The target was a FAS1 domain-containing protein.

Target sequence: MKDIVETAMEAGSFKTLVTAVQAAGLVDALKSPGPFTVFAPNDEAFSKLPAGTVEGLLKDLPKLKSVLTYHVISGKVMSAQAIQLATTQKPARVPTLQGSPVELKLEGLFTKVLYVNNAKVIATDIEATNGVIHVIDSVILPPNM

Starting antibody Fv, each chain numbered sequentially: VH: QVQLQESGPGLVKPSETLSLTCTVSGFSSDPHGDHWVRQAPGKGLEWLGVIYSEGGQDYNTPFTSRLTISVDTSKNQFSLKLSSVTAADTAVYYCARQEFLFEFHWGQGTLVTVSS VL: EIVLTQSPDFQSVTPKEKVTITCRASQSVGYVLHWYQQKPDQSPKLLIKHAKKLESGIPSRFSGSGSGTDFTLTINSLEAEDAATYYCQQLLLLQWTFGQGTKLEIK

The predicted pose of the binder on its target:
Amino acid sequence: MKDIVETAMEAGSFKTLVTAVQAAGLVDALKSPGPFTVFAPNDEAFSKLPAGTVEGLLKDLPKLKSVLTYHVISGKVMSAQAIQLATTQKPARVPTLQGSPVELKLEGLFTKVLYVNNAKVIATDIEATNGVIHVIDSVILPPNM
Amino acid sequence: QVQLQESGPGLVKPSETLSLTCTVSGFSSDPHGDHWVRQAPGKGLEWLGVIYSEGGQDYNTPFTSRLTISVDTSKNQFSLKLSSVTAADTAVYYCARQEFLFEFHWGQGTLVTVSS
Amino acid sequence: EIVLTQSPDFQSVTPKEKVTITCRASQSVGYVLHWYQQKPDQSPKLLIKHAKKLESGIPSRFSGSGSGTDFTLTINSLEAEDAATYYCQQLLLLQWTFGQGTKLEIK
Repeated sequence: MKDIVETAMEAGSFKTLVTAVQAAGLVDALKSPGPFTVFAPNDEAFSKLPAGTVEGLLKDLPKLKSVLTYHVISGKVMSAQAIQLATTQKPARVPTLQGSPVELKLEGLFTKVLYVNNAKVIATDIEATNGVIHVIDSVILPPNM
Repeated sequence: QVQLQESGPGLVKPSETLSLTCTVSGFSSDPHGDHWVRQAPGKGLEWLGVIYSEGGQDYNTPFTSRLTISVDTSKNQFSLKLSSVTAADTAVYYCARQEFLFEFHWGQGTLVTVSS
Repeated sequence: EIVLTQSPDFQSVTPKEKVTITCRASQSVGYVLHWYQQKPDQSPKLLIKHAKKLESGIPSRFSGSGSGTDFTLTINSLEAEDAATYYCQQLLLLQWTFGQGTKLEIK
């Protein structure tokens, strides 16, 4: 079993995320023992951003670091636990590595789906040696950006 | 290493505003959260609120009407103001920083007594 | 709000004995739970982070166990200097909450 960074690199669907993590100098931090939970936007999620957004972030490394660390929370929070928090707290407000919290919530009429802010969680519980990855369908942005 | 030190008046009169400053030694451009926690004599720990390096803030529900947390980045300081104090606000006040990678550092605490 | 309930509130203990203190969360916090020691007139001192990880500089007689809702702090072979109040803290949610504390005294 591999760490979060290695796991994302080997999946092949997180090329933009991996490039961004490398550019922001976050590889060593995300290889730390943690544990961490990462809400990982896949390459399709990045493509939903307005044209030029990723390019602009790559030219503004402090802002890029802020966006990337907003996707990371402390602890190994498996999907069942995240769903329980969202159900009981309405919504659950959870601090991120960036500092500002994300909101975990369930939406849907017949089938409840987990969201982090406005991003849908589309795959869950990808375990790594130092945490867990959940795949999201859009990039989440810290407040005041 | 990050070190925190609380400062401010040890005595505050009822109905006035309690004002404390936490000075943080050490420089970091990394995101962090700066917290206030208090402990009344003989009681447990009570979280008051947080201000984030990006400027947002959150307060514990009982304090939302009386508490302001602010930051002065030029002095590497953050502050607490608690208005309309009573004897129930007598406590040791701690500042704490949650720094990058979720590591915490606590100040030594400062006693504030609310008395006539 | 996640409520943390410690047990016992108070315990009088004999040196060299094994002591256990429990912390129960009203809902799962996974591993995002810390243990603190506080001696009179001192700030809280972090002992255990993430339920099980011993903080640097803390004697190995301290250990933590548990996950989810049930957590235990263990002191193997109690020392006189371990007389203190112990708190658990959850940090999973933005609003930190602390257990009410467990006071240990030496017989």

All structures and changes in binding described here were predicted, not measured.

## Design 1: light L94V

Light Leu94, in CDR-L3, touched target Arg93 and Pro95 and shared a backbone hydrogen bond with that arginine. With L94V, the modeled complex seemed more tightly bound, and the mutation was kept. Valine retained these contacts and added target Val94 and Pro101, suggesting that its branched shape suited this strand surface.

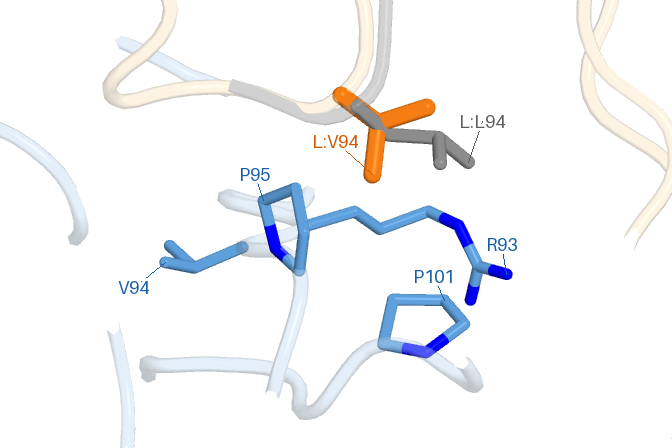
Light L94V (old side chain gray, new orange) with target Arg93, Val94, Pro95 and Pro101 (blue). Here and below, any dashes link polar atoms that lie close in one sampled model; the discussion ignores those that don't recur across predictions.

## Design 2: heavy P31N/G56S

Heavy Pro31 (CDR-H1) rested on target Gln98, while heavy Gly56 (CDR-H2) had no steady contact. The model suggested that P31N/G56S tightened binding over the best design so far, and both were kept. The asparagine hydrogen-bonded to target Gln98 and the serine to target Arg93. Either or both may have outweighed the lost salt bridge between heavy Asp30 and target Lys65.

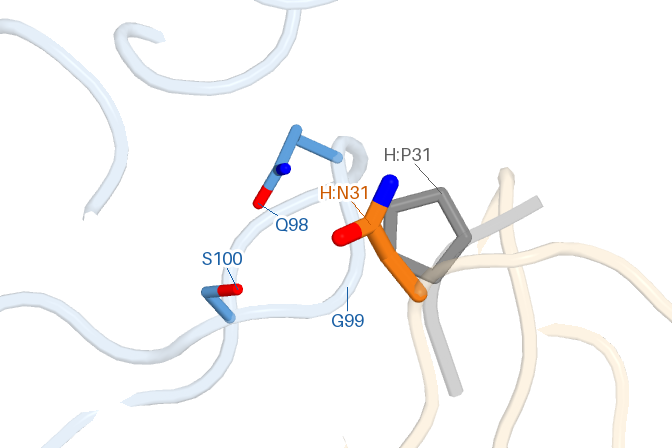
Heavy P31N near target Gln98, Gly99 and Ser100, with the old binder laid onto the new pose.

## Design 3: light Q27E/H50S

Light Gln27 (CDR-L1) touched target Gln84 and hydrogen-bonded to Thr88; light His50 (CDR-L2) hydrogen-bonded to target Ser74. In predicted binding, the best design so far held a large advantage over Q27E/H50S. The glutamate bonded to target Thr88 and Gln89, but the serine made no lasting contact. Losing the histidine's bond, along with heavy Phe100 packing, may have contributed.

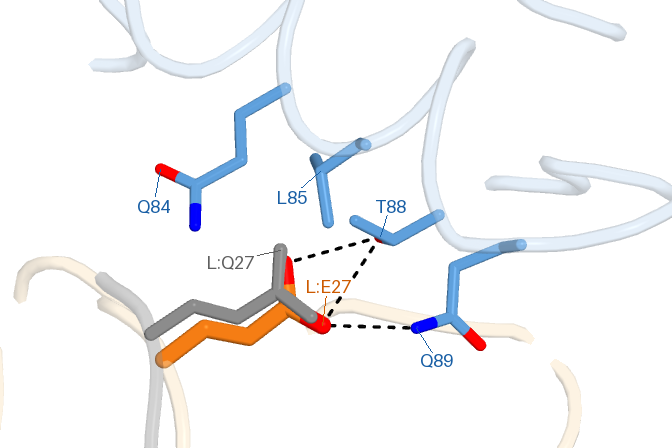
Light Q27E with target Gln84, Thr88 and Gln89.

## Design 4: heavy L101N/light V94Y

Heavy Leu101 (CDR-H3) met target Leu97 through packing and a backbone hydrogen bond; light Val94 touched target Arg93, Val94, Pro95 and Pro101. Carrying L101N/V94Y, the binder formed a stronger predicted interaction, and both mutations stayed. Asparagine preserved the leucine's contacts. Tyrosine kept the backbone bond and both proline contacts while hydrogen-bonding to the target Gly99 backbone, a plausible contribution that this pair did not isolate.

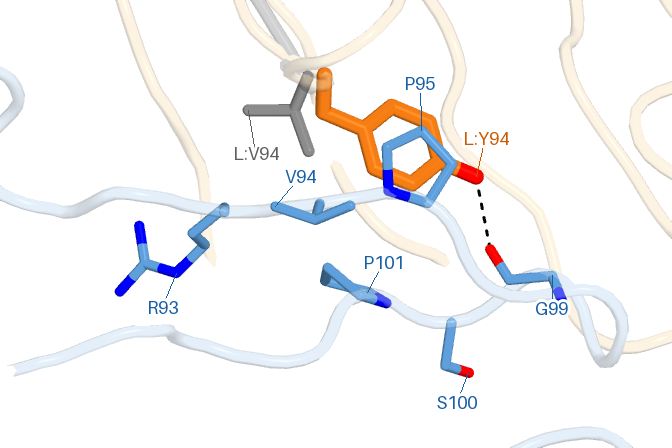
Light V94Y with target Arg93, Pro95, Gly99 and Pro101.

## Design 5: light L92F

Light Leu92 (CDR-L3) lay against target Leu85, on a helix. L92F greatly weakened predicted binding and was dropped. The ring also reached target Val77 and Gln81, but light Gln27 lost its hold on target Gln84 and Thr88. The added bulk probably disturbed the fit along the helix.

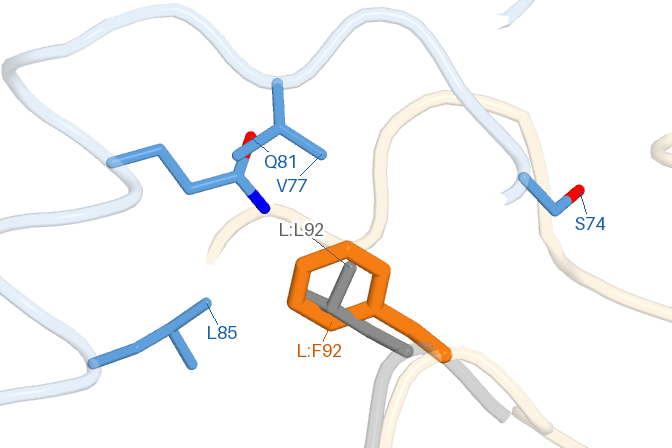
Light L92F with target Val77, Gln81 and Leu85.

## Design 6: heavy N101E/light L91T

Heavy Asn101 shared a backbone hydrogen bond with target Leu97; light Leu91 (CDR-L3) only grazed target Pro95. N101E/L91T showed a large loss in computed affinity and was discarded. Threonine remained marginal, while glutamate left target Leu97 for Ser74 and neighboring heavy Phe102 lost packing. A charge here may have unsettled CDR-H3.

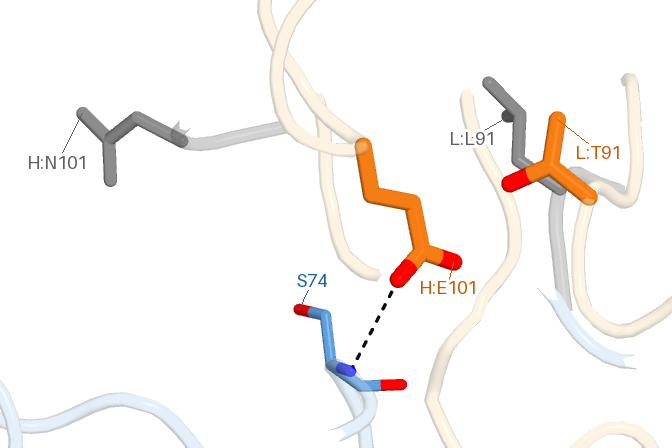
Heavy N101E/light L91T near target Ser74, with the old binder laid onto the new pose.

## Design 7: light Y31N/Q95P

Light Tyr31 (CDR-L1) rested on target Pro35; light Gln95 (CDR-L3) touched target Gln89 and hydrogen-bonded to the Pro91 backbone. With Y31N/Q95P, the modeled complex seemed far more loosely bound, and the pair was dropped. The binder shifted, with asparagine bonding to the target Lys76 backbone and proline making no steady contact. Proline cannot donate a hydrogen bond and may also have distorted the loop.

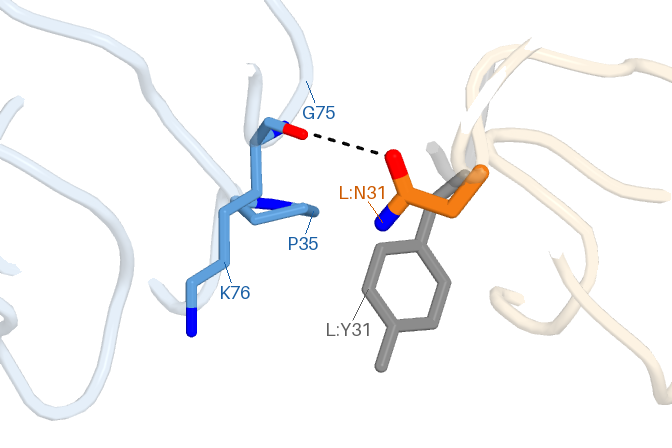
Light Y31N with target Pro35, Gly75 and Lys76.

## Design 8: heavy Q98Y/F102Y

In CDR-H3, heavy Gln98 touched target Pro95, and heavy Phe102 nestled against target Ile73, Ser74, Thr96 and Leu97. The model suggested that Q98Y/F102Y greatly loosened binding, so neither was kept. In a shifted pose, heavy Tyr98 skimmed target Ser74, while heavy Tyr102 packed only on that serine and bonded to its backbone. The larger side chains probably did not fit the original arrangement.

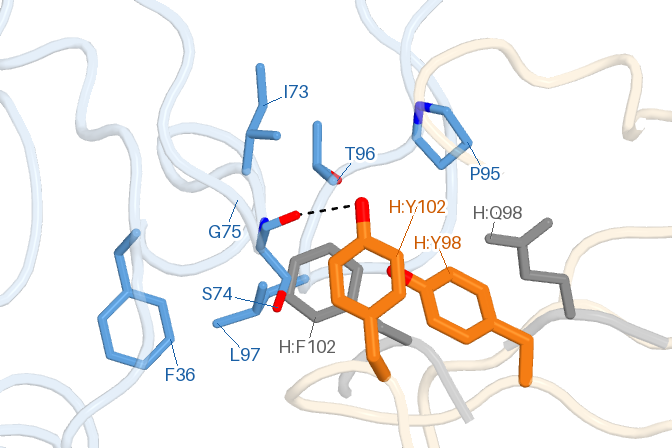
Heavy Q98Y/F102Y with target Ile73, Ser74, Pro95, Thr96 and Leu97.

## Design 9: light G30T/Y31N

Light Gly30 had no steady contact, and light Tyr31 lay on target Pro35. In predicted binding, the advantage went to G30T/Y31N, which became the best design so far. Threonine packed against target Lys76 and Val77, while asparagine stayed on Pro35. Filling unused space may have helped, and Y31N was evidently tolerable with this partner.

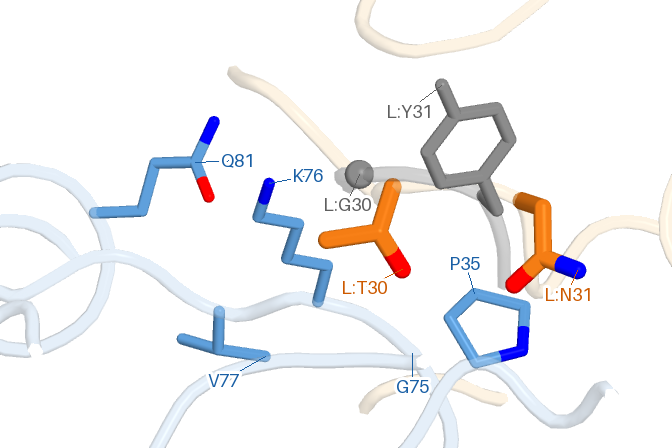
Light G30T/Y31N with target Pro35, Lys76 and Val77.

## Design 10: heavy S56R/F102L

Heavy Ser56 no longer had a stable contact; heavy Phe102 touched target Ile73, Ser74, Pro95, Thr96 and Leu97. Carrying S56R/F102L, the binder roughly matched the best design so far in predicted binding and was not adopted. Leucine retained only target Ser74 and Pro95. Arginine packed against target Arg93 despite their like charges, so gains and losses may have canceled.

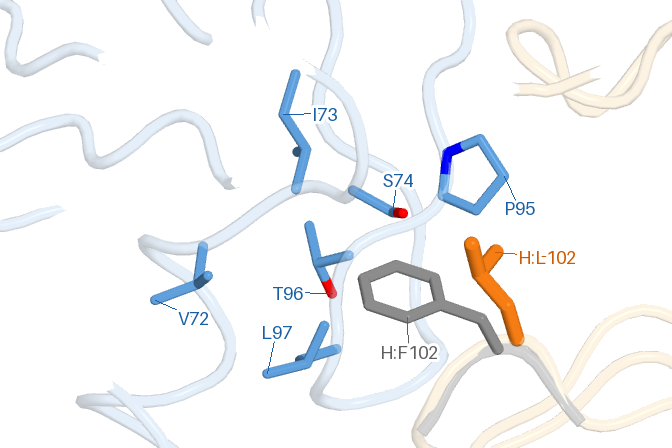
Heavy F102L with target Ile73, Ser74, Pro95, Thr96 and Leu97.

## Design 11: heavy Q98M/light L91Y

Heavy Gln98 rested on target Pro95, which light Leu91 only brushed. Q98M/L91Y showed a loss in computed affinity and was dropped. Methionine kept the proline contact and tyrosine added little, but heavy Asn101 lost its backbone bond to target Leu97, suggesting an indirect disturbance of CDR-H3.

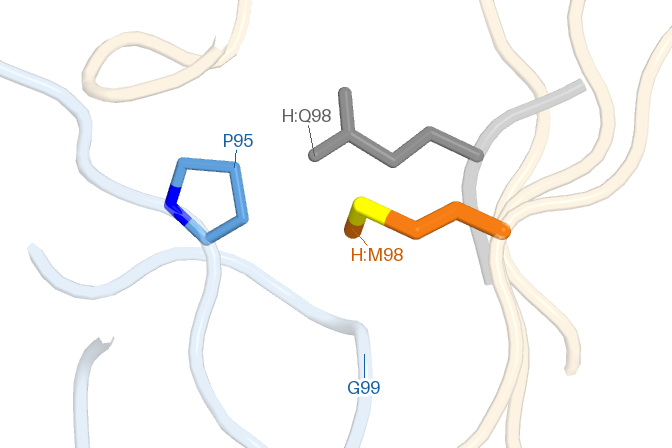
Heavy Q98M with target Pro95 and Gly99.

## Design 12: heavy S53D/F100L

Heavy Ser53 (CDR-H2) grazed target Ser100; heavy Phe100 (CDR-H3) lay against target Leu97 and Gln98. With S53D/F100L, the modeled complex seemed about as tightly bound, and the pair was not kept. Aspartate hydrogen-bonded to target Ser100 and, through its backbone, Asn144. These bonds may have offset the leucine's much lighter contact.

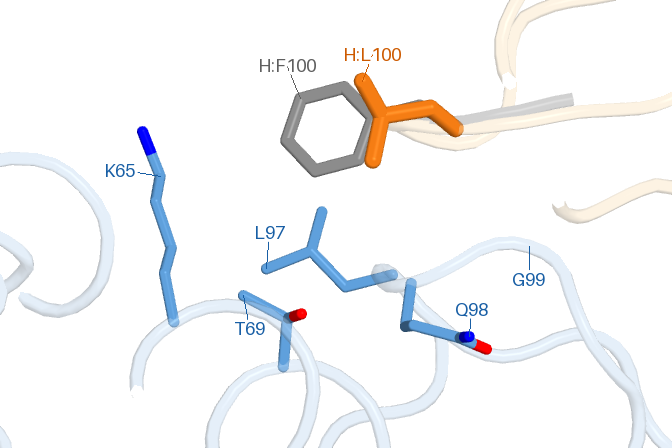
Heavy F100L with target Leu97, Gln98 and Gly99.

## Design 13: heavy D58S/light N31Y

Heavy Asp58 (CDR-H2) formed a salt bridge with target Arg93, and light Asn31 touched target Pro35. The model suggested that D58S/N31Y greatly loosened binding, and it was discarded. The binder could not be placed reliably, leaving its new contacts unknown. Since earlier designs had accommodated light Tyr31, removing the salt bridge was the likelier cause, though it was not tested alone.

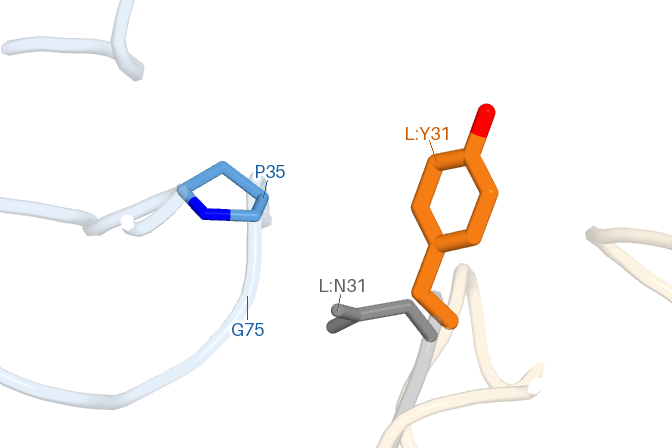
Light N31Y near target Pro35 and Gly75, with the variant laid onto the earlier design's pose.

## Design 14: heavy F102L

Heavy Phe102 spanned target Ile73, Ser74 and Pro95 through Leu97. On its own, F102L weakened predicted binding and was dropped. Leucine merely brushed target Ser74 and Pro95, suggesting that the ring was needed to cover both strands. S56R had therefore probably compensated in design 10.

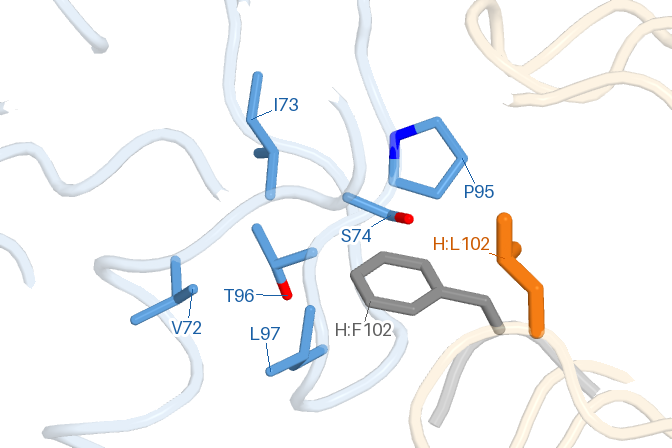
Heavy F102L with target Ile73, Ser74 and Pro95 through Leu97.

## Design 15: light N31V/L93F

Light Asn31 touched target Pro35; light Leu93 (CDR-L3) sat among target Leu85, Gln89 and Ala92. In predicted binding, the best design so far held a large advantage over N31V/L93F. Valine stayed on the proline, while phenylalanine exchanged target Ala92 for Val94. These modest changes did not explain the size of the loss.

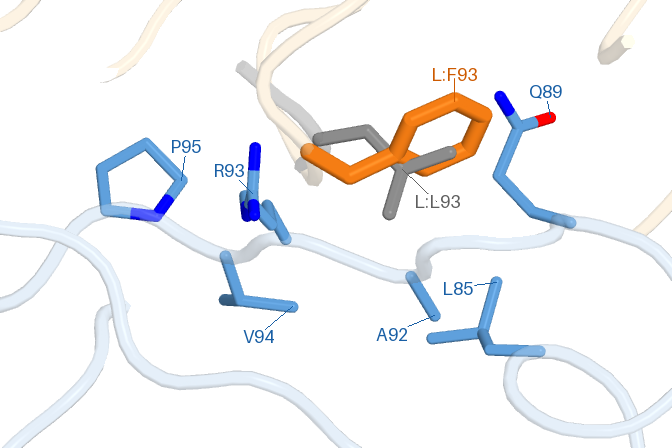
Light L93F with target Leu85, Gln89, Ala92 and Val94.

## Design 16: light Y94I

Light Tyr94 touched target Arg93, Pro95 and Pro101 and hydrogen-bonded to the Arg93 and Gly99 backbones. Carrying Y94I, the binder formed a weaker predicted interaction, so tyrosine stayed. Isoleucine held on to target Arg93 and Pro95 but lost Pro101 and Gly99, suggesting that tyrosine's reach and hydroxyl mattered.

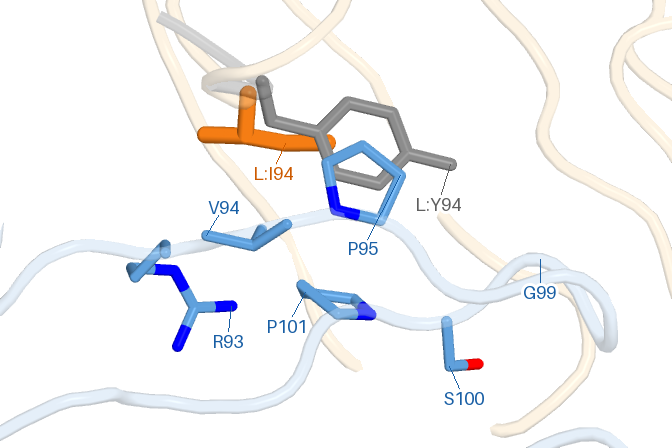
Light Y94I with target Arg93, Pro95, Gly99 and Pro101.

## The best design and what the predictions favored

Design 9 was the best overall, with far stronger predicted binding than the start and a confidently modeled interface. It carried heavy P31N/G56S/L101N and light G30T/Y31N/L94Y.

Final sequence: VH: QVQLQESGPGLVKPSETLSLTCTVSGFSSDNHGDHWVRQAPGKGLEWLGVIYSEGSQDYNTPFTSRLTISVDTSKNQFSLKLSSVTAADTAVYYCARQEFNFEFHWGQGTLVTVSS VL: EIVLTQSPDFQSVTPKEKVTITCRASQSVTNVLHWYQQKPDQSPKLLIKHAKKLESGIPSRFSGSGSGTDFTLTINSLEAEDAATYYCQQLLLYQWTFGQGTKLEIK

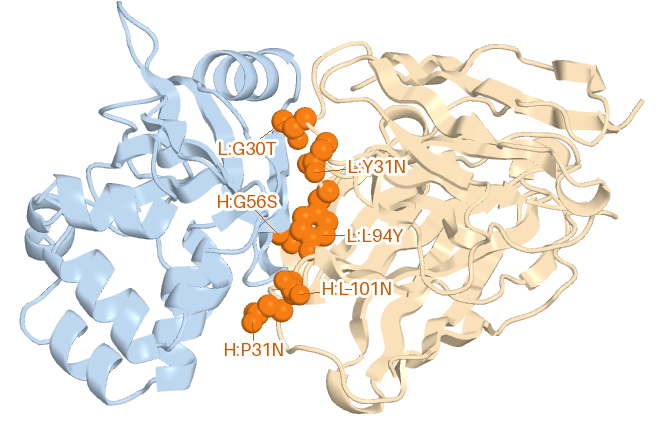
The final complex, with the target pale blue, the binder pale orange and side chains that differ from the start as orange spheres.

The predictions favored a binder built around the target stretch from Arg93 to Pro101. Single mutations supported two aromatic residues there: phenylalanine at heavy 102, bridging to target Ile73 and Ser74, and tyrosine at light 94, reaching the target Gly99 backbone. Against the target's Leu85 helix, leucine was strongly preferred to phenylalanine at light 92.

Paired mutations gave less certain support to an acid at heavy 58 facing target Arg93, a hydrogen-bonding asparagine at heavy 31, an uncharged residue at heavy 101, small polar residues at light 30 and 31, and glutamine at heavy 98 and light 95.

The predictions argued against shrinking either aromatic anchor or enlarging light Leu92. Pairs that added aromatic bulk at light 91, light 93 or heavy 98, put proline at light 95, or removed light His50 also fared poorly. New contacts often brought no benefit when established ones nearby were lost.